The target is a four-helix bundle copper-binding protein from Bacillus weihaiensis.

Target sequence: MYTKAYKEEWNVNHQQIQECIQACIEAMTASNACYSACLEEDHVKEMTECIKLDRECADICRVAITSMQTHSPFMMEICKLCADVCEACAKECDKHPHDHCRKCAEACYRCANLCRNMSA

Starting minibinder sequence: GDEDLPPEERKRYKAWAKNAIRTFGAMLEGLEERVEKADSPEALEAVRERLASALRAFVEEVKRNVPEKARAKVLRKFARKNGKRIEKIRERV

Folding the sequences together gives this model.
């Protein structure tokens, strides 16, 4: 007895979740790559906060992906934290001129936005 | 404007736009700091390139997430919220 409106709303919600999952995958990937690249910088000590936040961002993105894939009852809280961590990582990465920092910041800002929309 | 859109579609794009515009503002805070700390023409050029790239990415995300009928409204809101800060950065770089 589903109406057409219910089916369409269900399909849209699934698309939103899948887009957020993909953004988290991309942010996790970019954060891990940035982590490794920061360790190779000549002035690695200047990259310390970026390195720390890259690690935090990749880890929370992995948890957020799983929570969305499994429809966790804690999905909204996890996505809210993921959005906060991704934004902090992106802001730190944008302080540095390196290409790997720019790519990471872009991925993490998009991820933060989509995760925040999931937690709304 | 967007009154012809289904209510659920209006609700979704408006939520997306609100968060995307705020997130762009947060990114601008970082770029403003880089401009203030810049010690070379190369550092300012990198900020210029980052801002240009971010603006292009924002437009593409609007196309992806906002129905065509509502894009002008979203872009006007973006310009109102972020435009002054963007111009100040562009003048410096």
């Amino acid at each position: 007895m589903y109406t057409k409106a219910y089916k369409e709303e269900w399909n849209v919600n699934h698309q939103q979740i899948q887009e957020c999952i993909q953004a988290c995958i991309e942010a996790m990937t970019a954060s891990n790559a940035c982590y490794s690249a920061c360790l190779e910088e000549d002035h690695v000590k200047e990259m310390t906060e970026c390195i720390k936040l890259d690690r935090e961002c990749a880890d929370i993105c992995r948890v957020a992906i799983t929570s969305m894939q499994t429809h966790s009852p804690f999905m909204m809280e996890i996505c809210k934290l993921c959005a906060d961590v991704c934004e902090a990582c992106a802001k730190e990465c944008d302080k540095h001129p390196h290409d790997h920092c720019r790519k990471c910041a872009e991925a993490c800002y998009r991820c933060a936005n989509l995760c925040r929309n999931m937690s709304a | 404007g967007d009154e012809d859109l289904p209510p659920e579609e209006r609700k979704r794009y408006k939520a997306w736009a609100k968060n995307a515009i705020r997130t762009f503002g947060a990114m601008l805070e970082g770029l403003e700091e880089r401009v203030e700390k810049a010690d070379s023409p190369e550092a300012l050029e990198a900020v210029r390139e980052r801002l240009a790239s971010a603006l292009r990415a924002f437009v593409e995300e609007v196309k992806r997430n906002v129905p065509e009928k509502a894009r002008a409204k979203v872009l006007r809101k973006f310009a109102r919220k972020n435009g002054k800060r963007i111009e100040k950065i562009r003048e410096r770089v």

All structures and binding outcomes described here come from computation, not from measurement.

## Variant 1: position 29

What does Glu29Gln do to the binder's first helix? The starting design is the incumbent, or best so far, and has no reliable placement on the target, so Glu29 has no assignable partner. Predicted binding is essentially unchanged, and the starting design stays. Gln29 only grazes the target's Lys91, apparently too lightly to matter.

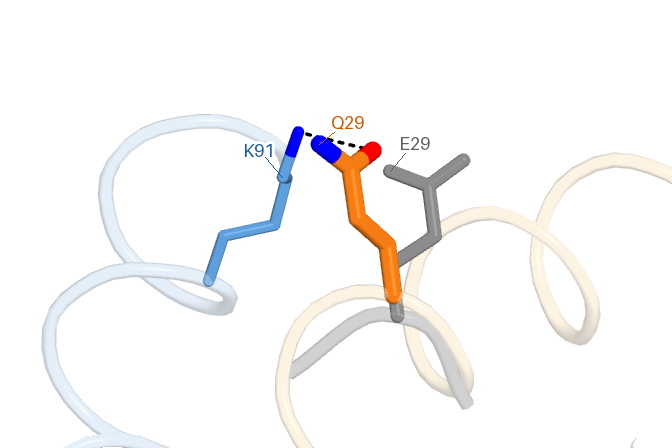
Glu29Gln beside the target's Lys91, with the old side chain gray, the new one orange and target residues blue. Only one of the repeated predictions is pictured each time, with dashes for its possible hydrogen bonds; only those that persist from model to model count as bonds in the text.

## Variant 2: position 50

How does Arg50Glu, a charge reversal in the second helix, fare? Arg50 likewise has no defined partner. The swap is predicted to impair binding and is dropped. The variant's placement is also uncertain, so contacts cannot explain the loss.

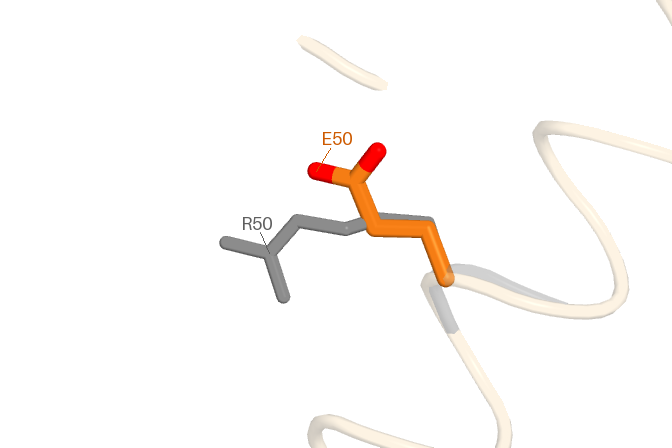
Arg50Glu, with the old binder laid onto the new pose and no target residue close enough to draw.

## Variant 3: position 34

What follows from Arg34His, which replaces a long cation in the first helix with a shorter, mostly neutral ring? No contacts can be assigned to Arg34 in the incumbent. The variant comes out behind in the prediction, so arginine stays. Without a dependable model of either complex, the cause remains open.

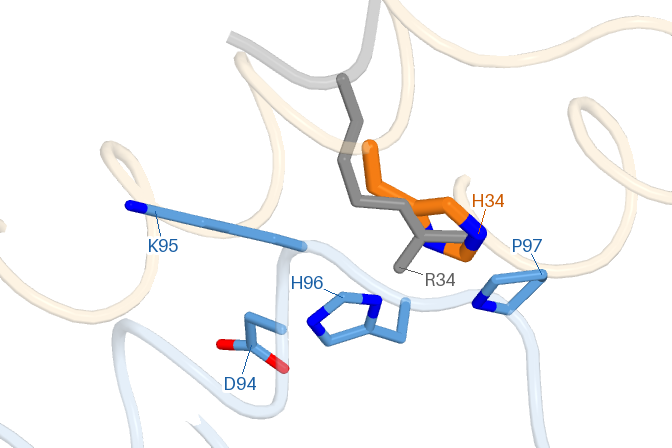
Arg34His with the target's Asp94, Lys95, His96 and Pro97.

## Variant 4: position 12

What happens with Arg12Tyr, early in the first helix? Arg12, too, has no established partner. This variant outperforms the starting design in silico and becomes the incumbent. The binder now has a defined placement, with Tyr12 resting against the target's Gln16. A broad, fairly rigid ring probably offers a better packing surface here than flexible arginine.

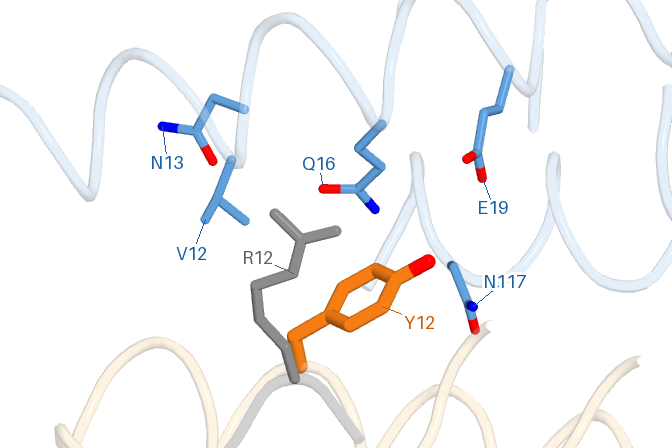
Arg12Tyr with the target's Val12, Asn13, Gln16, Glu19 and Asn117.

## Variant 5: position 31

How does the first helix respond to Leu31Glu? Leu31 makes no consistent contact with the target. The variant is far less likely to bind, by the model, and is discarded. Its position on the target becomes uncertain. Glutamate may disturb the binder's own hydrophobic packing or repel the target's Asp94, though neither explanation is established.

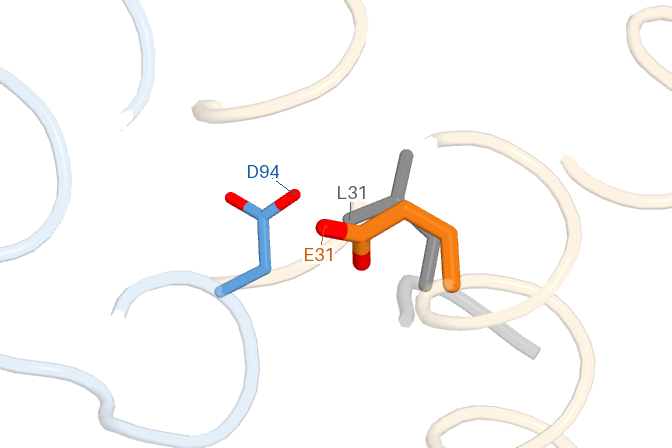
Leu31Glu with the target's Asp94.

## Variant 6: position 22

What is the effect of Arg22Ile? Arg22, in the first helix, forms a salt bridge with the target's Glu87 but also lies near its positively charged Arg116. The prediction hardly moves, and the incumbent keeps arginine. Ile22 finds no lasting partner, so losing an attraction and a repulsion together may roughly cancel out.

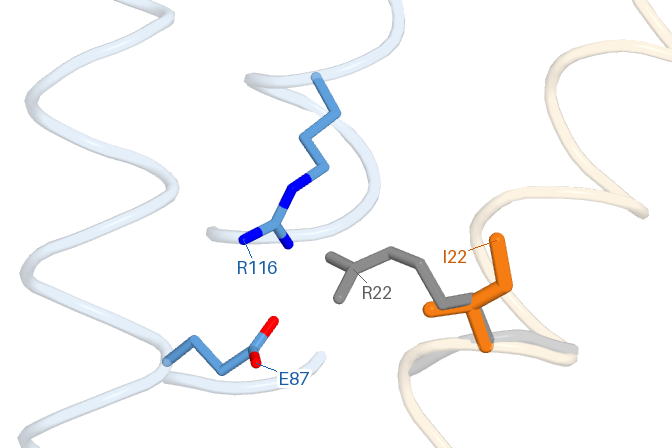
Arg22Ile with the target's Glu87 and Arg116.

## Variant 7: position 20

What does the longer, polar side chain of Ala20Gln bring? Ala20, in the first helix, takes part in a backbone hydrogen bond with the target's Asn113. The variant underperforms in silico and is set aside.

Gln20 also hydrogen bonds to Asn113, as does the binder's Thr23 now. The binder's Glu33 gains contact with the target's Lys95, while its Glu8 leaves the target's Glu9. These shifts suggest that the extra bulk nudges the helix into a less favorable fit, despite the new bonds.

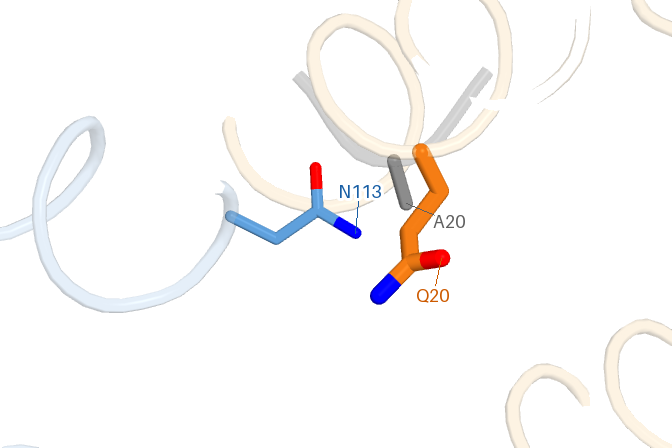
Ala20Gln with the target's Asn113.

## Variant 8: position 16

What comes of Trp16Ser, which trades a large ring for a small hydroxyl group? Trp16, in the first helix, only brushes the target's Asn113, Leu114 and Asn117. The swap is predicted to impair binding severely, so tryptophan stays. The model can no longer place the binder reliably. Such light contacts hardly explain the loss, but the ring may also support the binder's own shape.

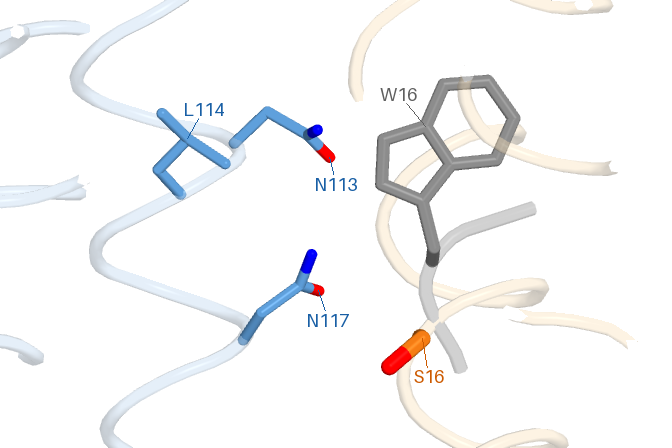
Trp16Ser with the target's Asn113, Leu114 and Asn117.

## Variant 9: position 27

How does Met27Arg play out midway along the first helix? Met27 lies against the target's Tyr109. The variant comes out ahead in the prediction and takes over as incumbent.

Arg27 keeps the Tyr109 contact, leans on the target's Asp94 and forms a salt bridge with it. Arginine probably suits this spot because its hydrocarbon stem packs as methionine does while its tip pairs with the acid. Hydrogen bonds shift too: the binder's Tyr12 and Trp16 gain backbone bonds with the target's Asn117 as Asn19 loses its bond there, and Thr23 replaces Ala20 in bonding to the target's Asn113.

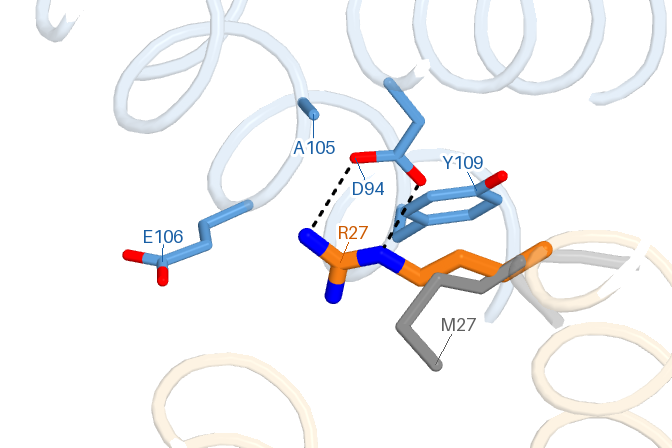
Met27Arg with the target's Asp94, Ala105, Glu106 and Tyr109.

## Variant 10: position 31

What about Leu31Met? In this incumbent, Leu31 just reaches the target's Asp94. Methionine is predicted to improve binding and is carried forward.

Met31 sits more firmly against Asp94. The binder's Ala20 gains a backbone hydrogen bond with the target's Tyr109, its Phe24 meets that same tyrosine, and its Ala26 meets the target's Glu87. Methionine plausibly retains the hydrophobic character that glutamate lacks while fitting more flexibly than branched leucine.

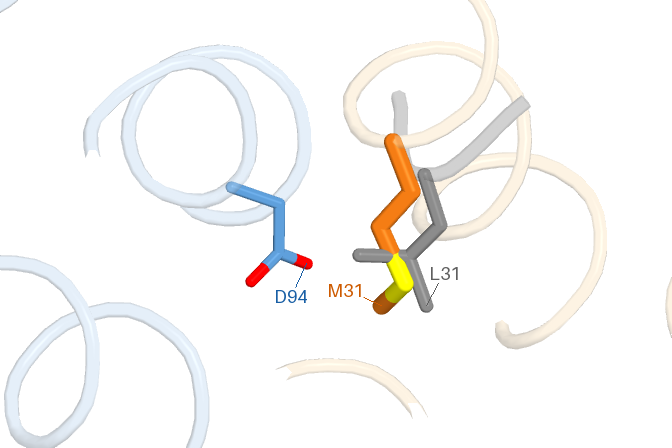
Leu31Met with the target's Asp94.

## Variant 11: position 57

How does Ala57Thr affect the second helix? Ala57 rests against the target's Glu106. The variant falls far behind in the prediction, and alanine is retained.

Thr57 keeps that contact and adds a hydrogen bond to Glu106, but the newly gained contacts of the binder's Ala20, Phe24 and Ala26 disappear. Threonine branches close to the backbone and suits helices less well than alanine, so crowding or strain may outweigh the extra bond.

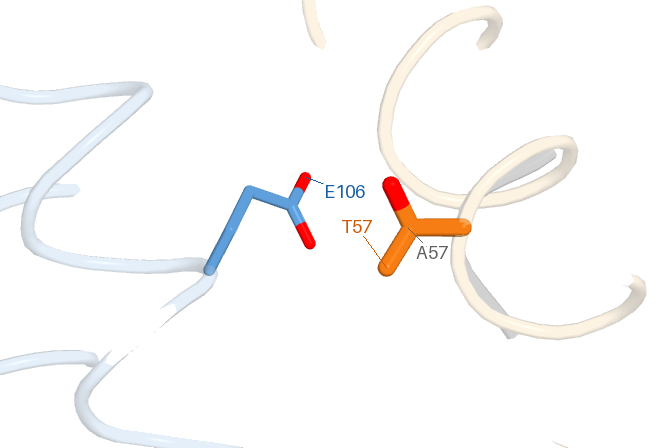
Ala57Thr with the target's Glu106.

## Variant 12: position 27

What does Arg27Met do now that Met31 is present? Arg27 touches the target's Tyr109 and Asp94, forming a salt bridge with the latter. The reversal underperforms by a wide margin in silico, so arginine remains.

Met27 holds only the Tyr109 contact. The binder's Ala20 and Phe24 lose their links to that tyrosine, and its Thr23 leaves the target's Glu87. With the swap tested in both directions, the charge pair with Asp94 is the likeliest source of arginine's advantage.

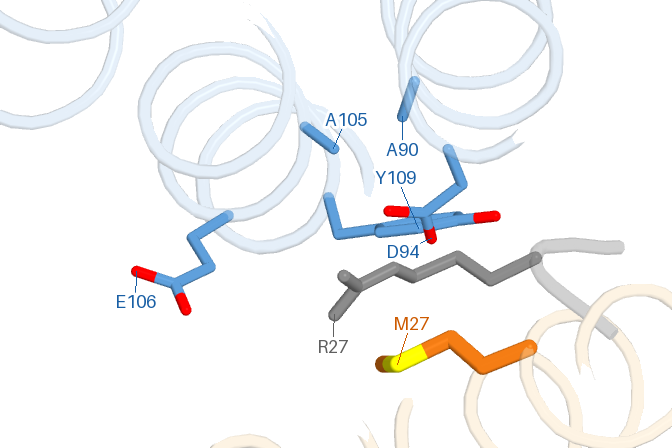
Arg27Met with the target's Ala90, Asp94, Ala105, Glu106 and Tyr109.

## Variant 13: position 20

How does the hydrophobic swap Ala20Ile fare? Ala20 currently shares a backbone hydrogen bond with the target's Tyr109. The variant is much less likely to bind, by the model, and is not kept.

Ile20 presses against the target's Asn113 instead. The binder's Trp16, Thr23 and Phe24 lose their respective links to the target's Asn117, Glu87 and Tyr109. Since polar glutamine and nonpolar isoleucine both trail alanine, size is probably the problem.

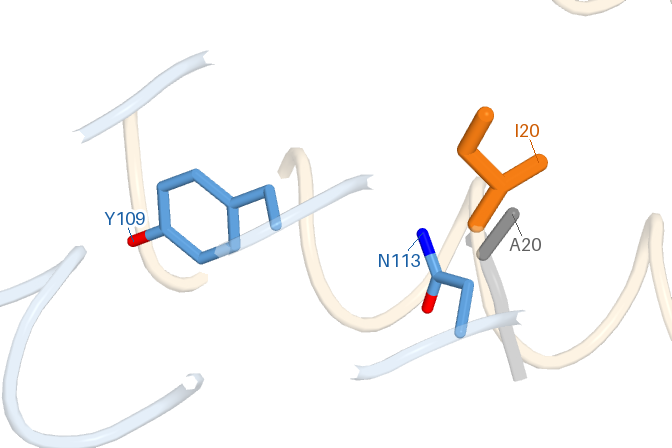
Ala20Ile with the target's Tyr109 and Asn113.

## Variant 14: position 30

What happens when Gly30Val adds a side chain to the first helix? Gly30 skims the target's Lys91, Asp94 and Lys95. The variant is more likely to bind, by the model, and becomes the incumbent.

Val30 nestles against these same residues, probably filling a gap beside the lysines' hydrocarbon stems, and the binder's Arg50 gains a hydrogen bond to the backbone of Asp94. The binder's Ala20 and Phe24 lose their links to the target's Tyr109, and Thr23 its contact with the target's Glu87. Those losses alone are therefore unlikely to explain the earlier setbacks.

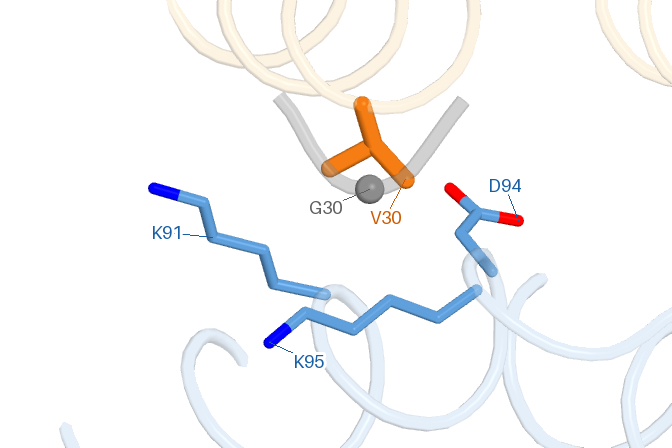
Gly30Val with the target's Lys91, Asp94 and Lys95.

## Variant 15: position 19

What does lengthening an amide with Asn19Gln change? Asn19, in the first helix, hydrogen bonds to the target's Asn113 and lies against its Arg116. The two designs come out about level in the prediction, so asparagine stays. Gln19 keeps only the Arg116 contact, and the binder's Glu8 is no longer near the target's like-charged Glu9. The lost bond may matter little, or reduced repulsion may offset it.

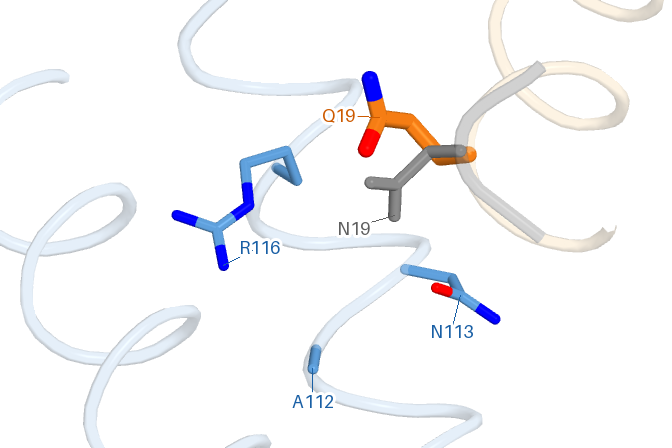
Asn19Gln with the target's Ala112, Asn113 and Arg116.

## Variant 16: position 12

What is the result of Tyr12Ala? Tyr12 lies against the target's Gln16 and Asn117 and shares a backbone hydrogen bond with the latter. The swap is predicted to impair binding and is dropped. Ala12 makes only glancing contact with Asn117. As tyrosine beats both arginine and alanine, the ring's packing surface probably accounts for its advantage.

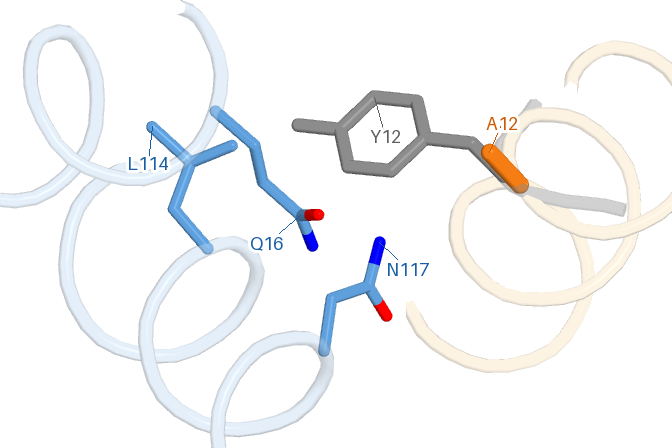
Tyr12Ala with the target's Gln16, Leu114 and Asn117.

## Variant 17: position 54

How does adding a hydroxyl with Ala54Ser turn out? Ala54, in the second helix, lightly touches the target's Glu106. The variant underperforms in silico, leaving the incumbent in place. Ser54 makes the same faint contact, so the interface offers no explanation, though serine's weaker preference for helices may contribute.

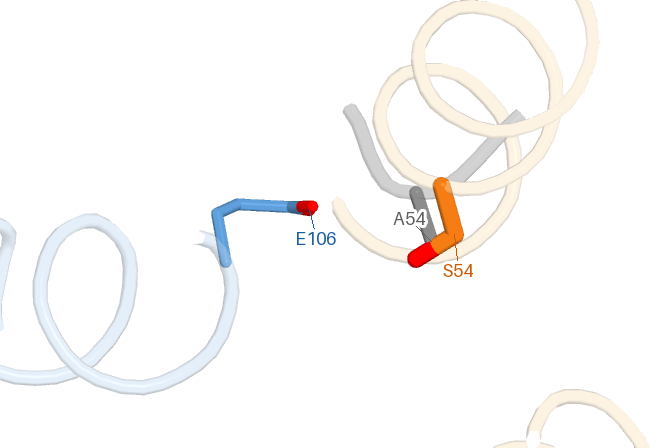
Ala54Ser with the target's Glu106.

## What this target wants

The best design overall carries Arg12Tyr, Met27Arg, Gly30Val and Leu31Met. It comes out far ahead of the start in the prediction, with a confidently modelled interface.

Final minibinder sequence: GDEDLPPEERKYYKAWAKNAIRTFGARLEVMEERVEKADSPEALEAVRERLASALRAFVEEVKRNVPEKARAKVLRKFARKNGKRIEKIRERV

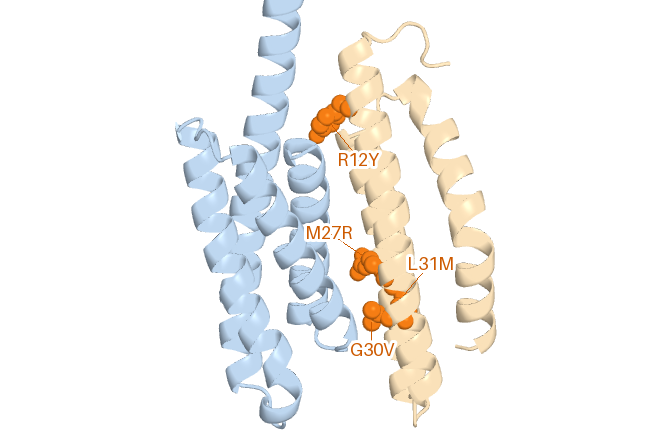
The whole final complex, with the target pale blue, the binder pale orange and side chains that differ from the start as orange spheres.

The predictions favor a first helix with large aromatic residues at binder positions 12 and 16, by the target's Gln16 and Asn117. At 27 they favor arginine, which in the final model lies on the target's Tyr109 and forms salt bridges with its Asp94 and Glu106. Position 30 suits a compact hydrophobic side chain against the target's Lys91, Asp94 and Lys95. Position 31 prefers methionine, although it is not among the final model's main contacts.

Polar contacts surround these positions. The binder's Asn19 and Thr23 hydrogen bond to the target's Asn113, and its Arg34 and Arg50 engage the target's Asp94. Its Arg22, Glu29 and Glu61 pair with the target's Glu87, Lys91 and Arg110, respectively. The swaps tried at 19, 22 and 29 make little predicted difference, while those at 34 and 50, tested only in the starting design, favor keeping arginine.

The predictions argue against added bulk at binder position 20, glutamate at 31 or 50, shrinking 12 or 16, and replacing alanine with serine at 54 or threonine at 57. Where the binder approaches the target closely, they favor a small side chain even when a larger one offers a hydrogen bond.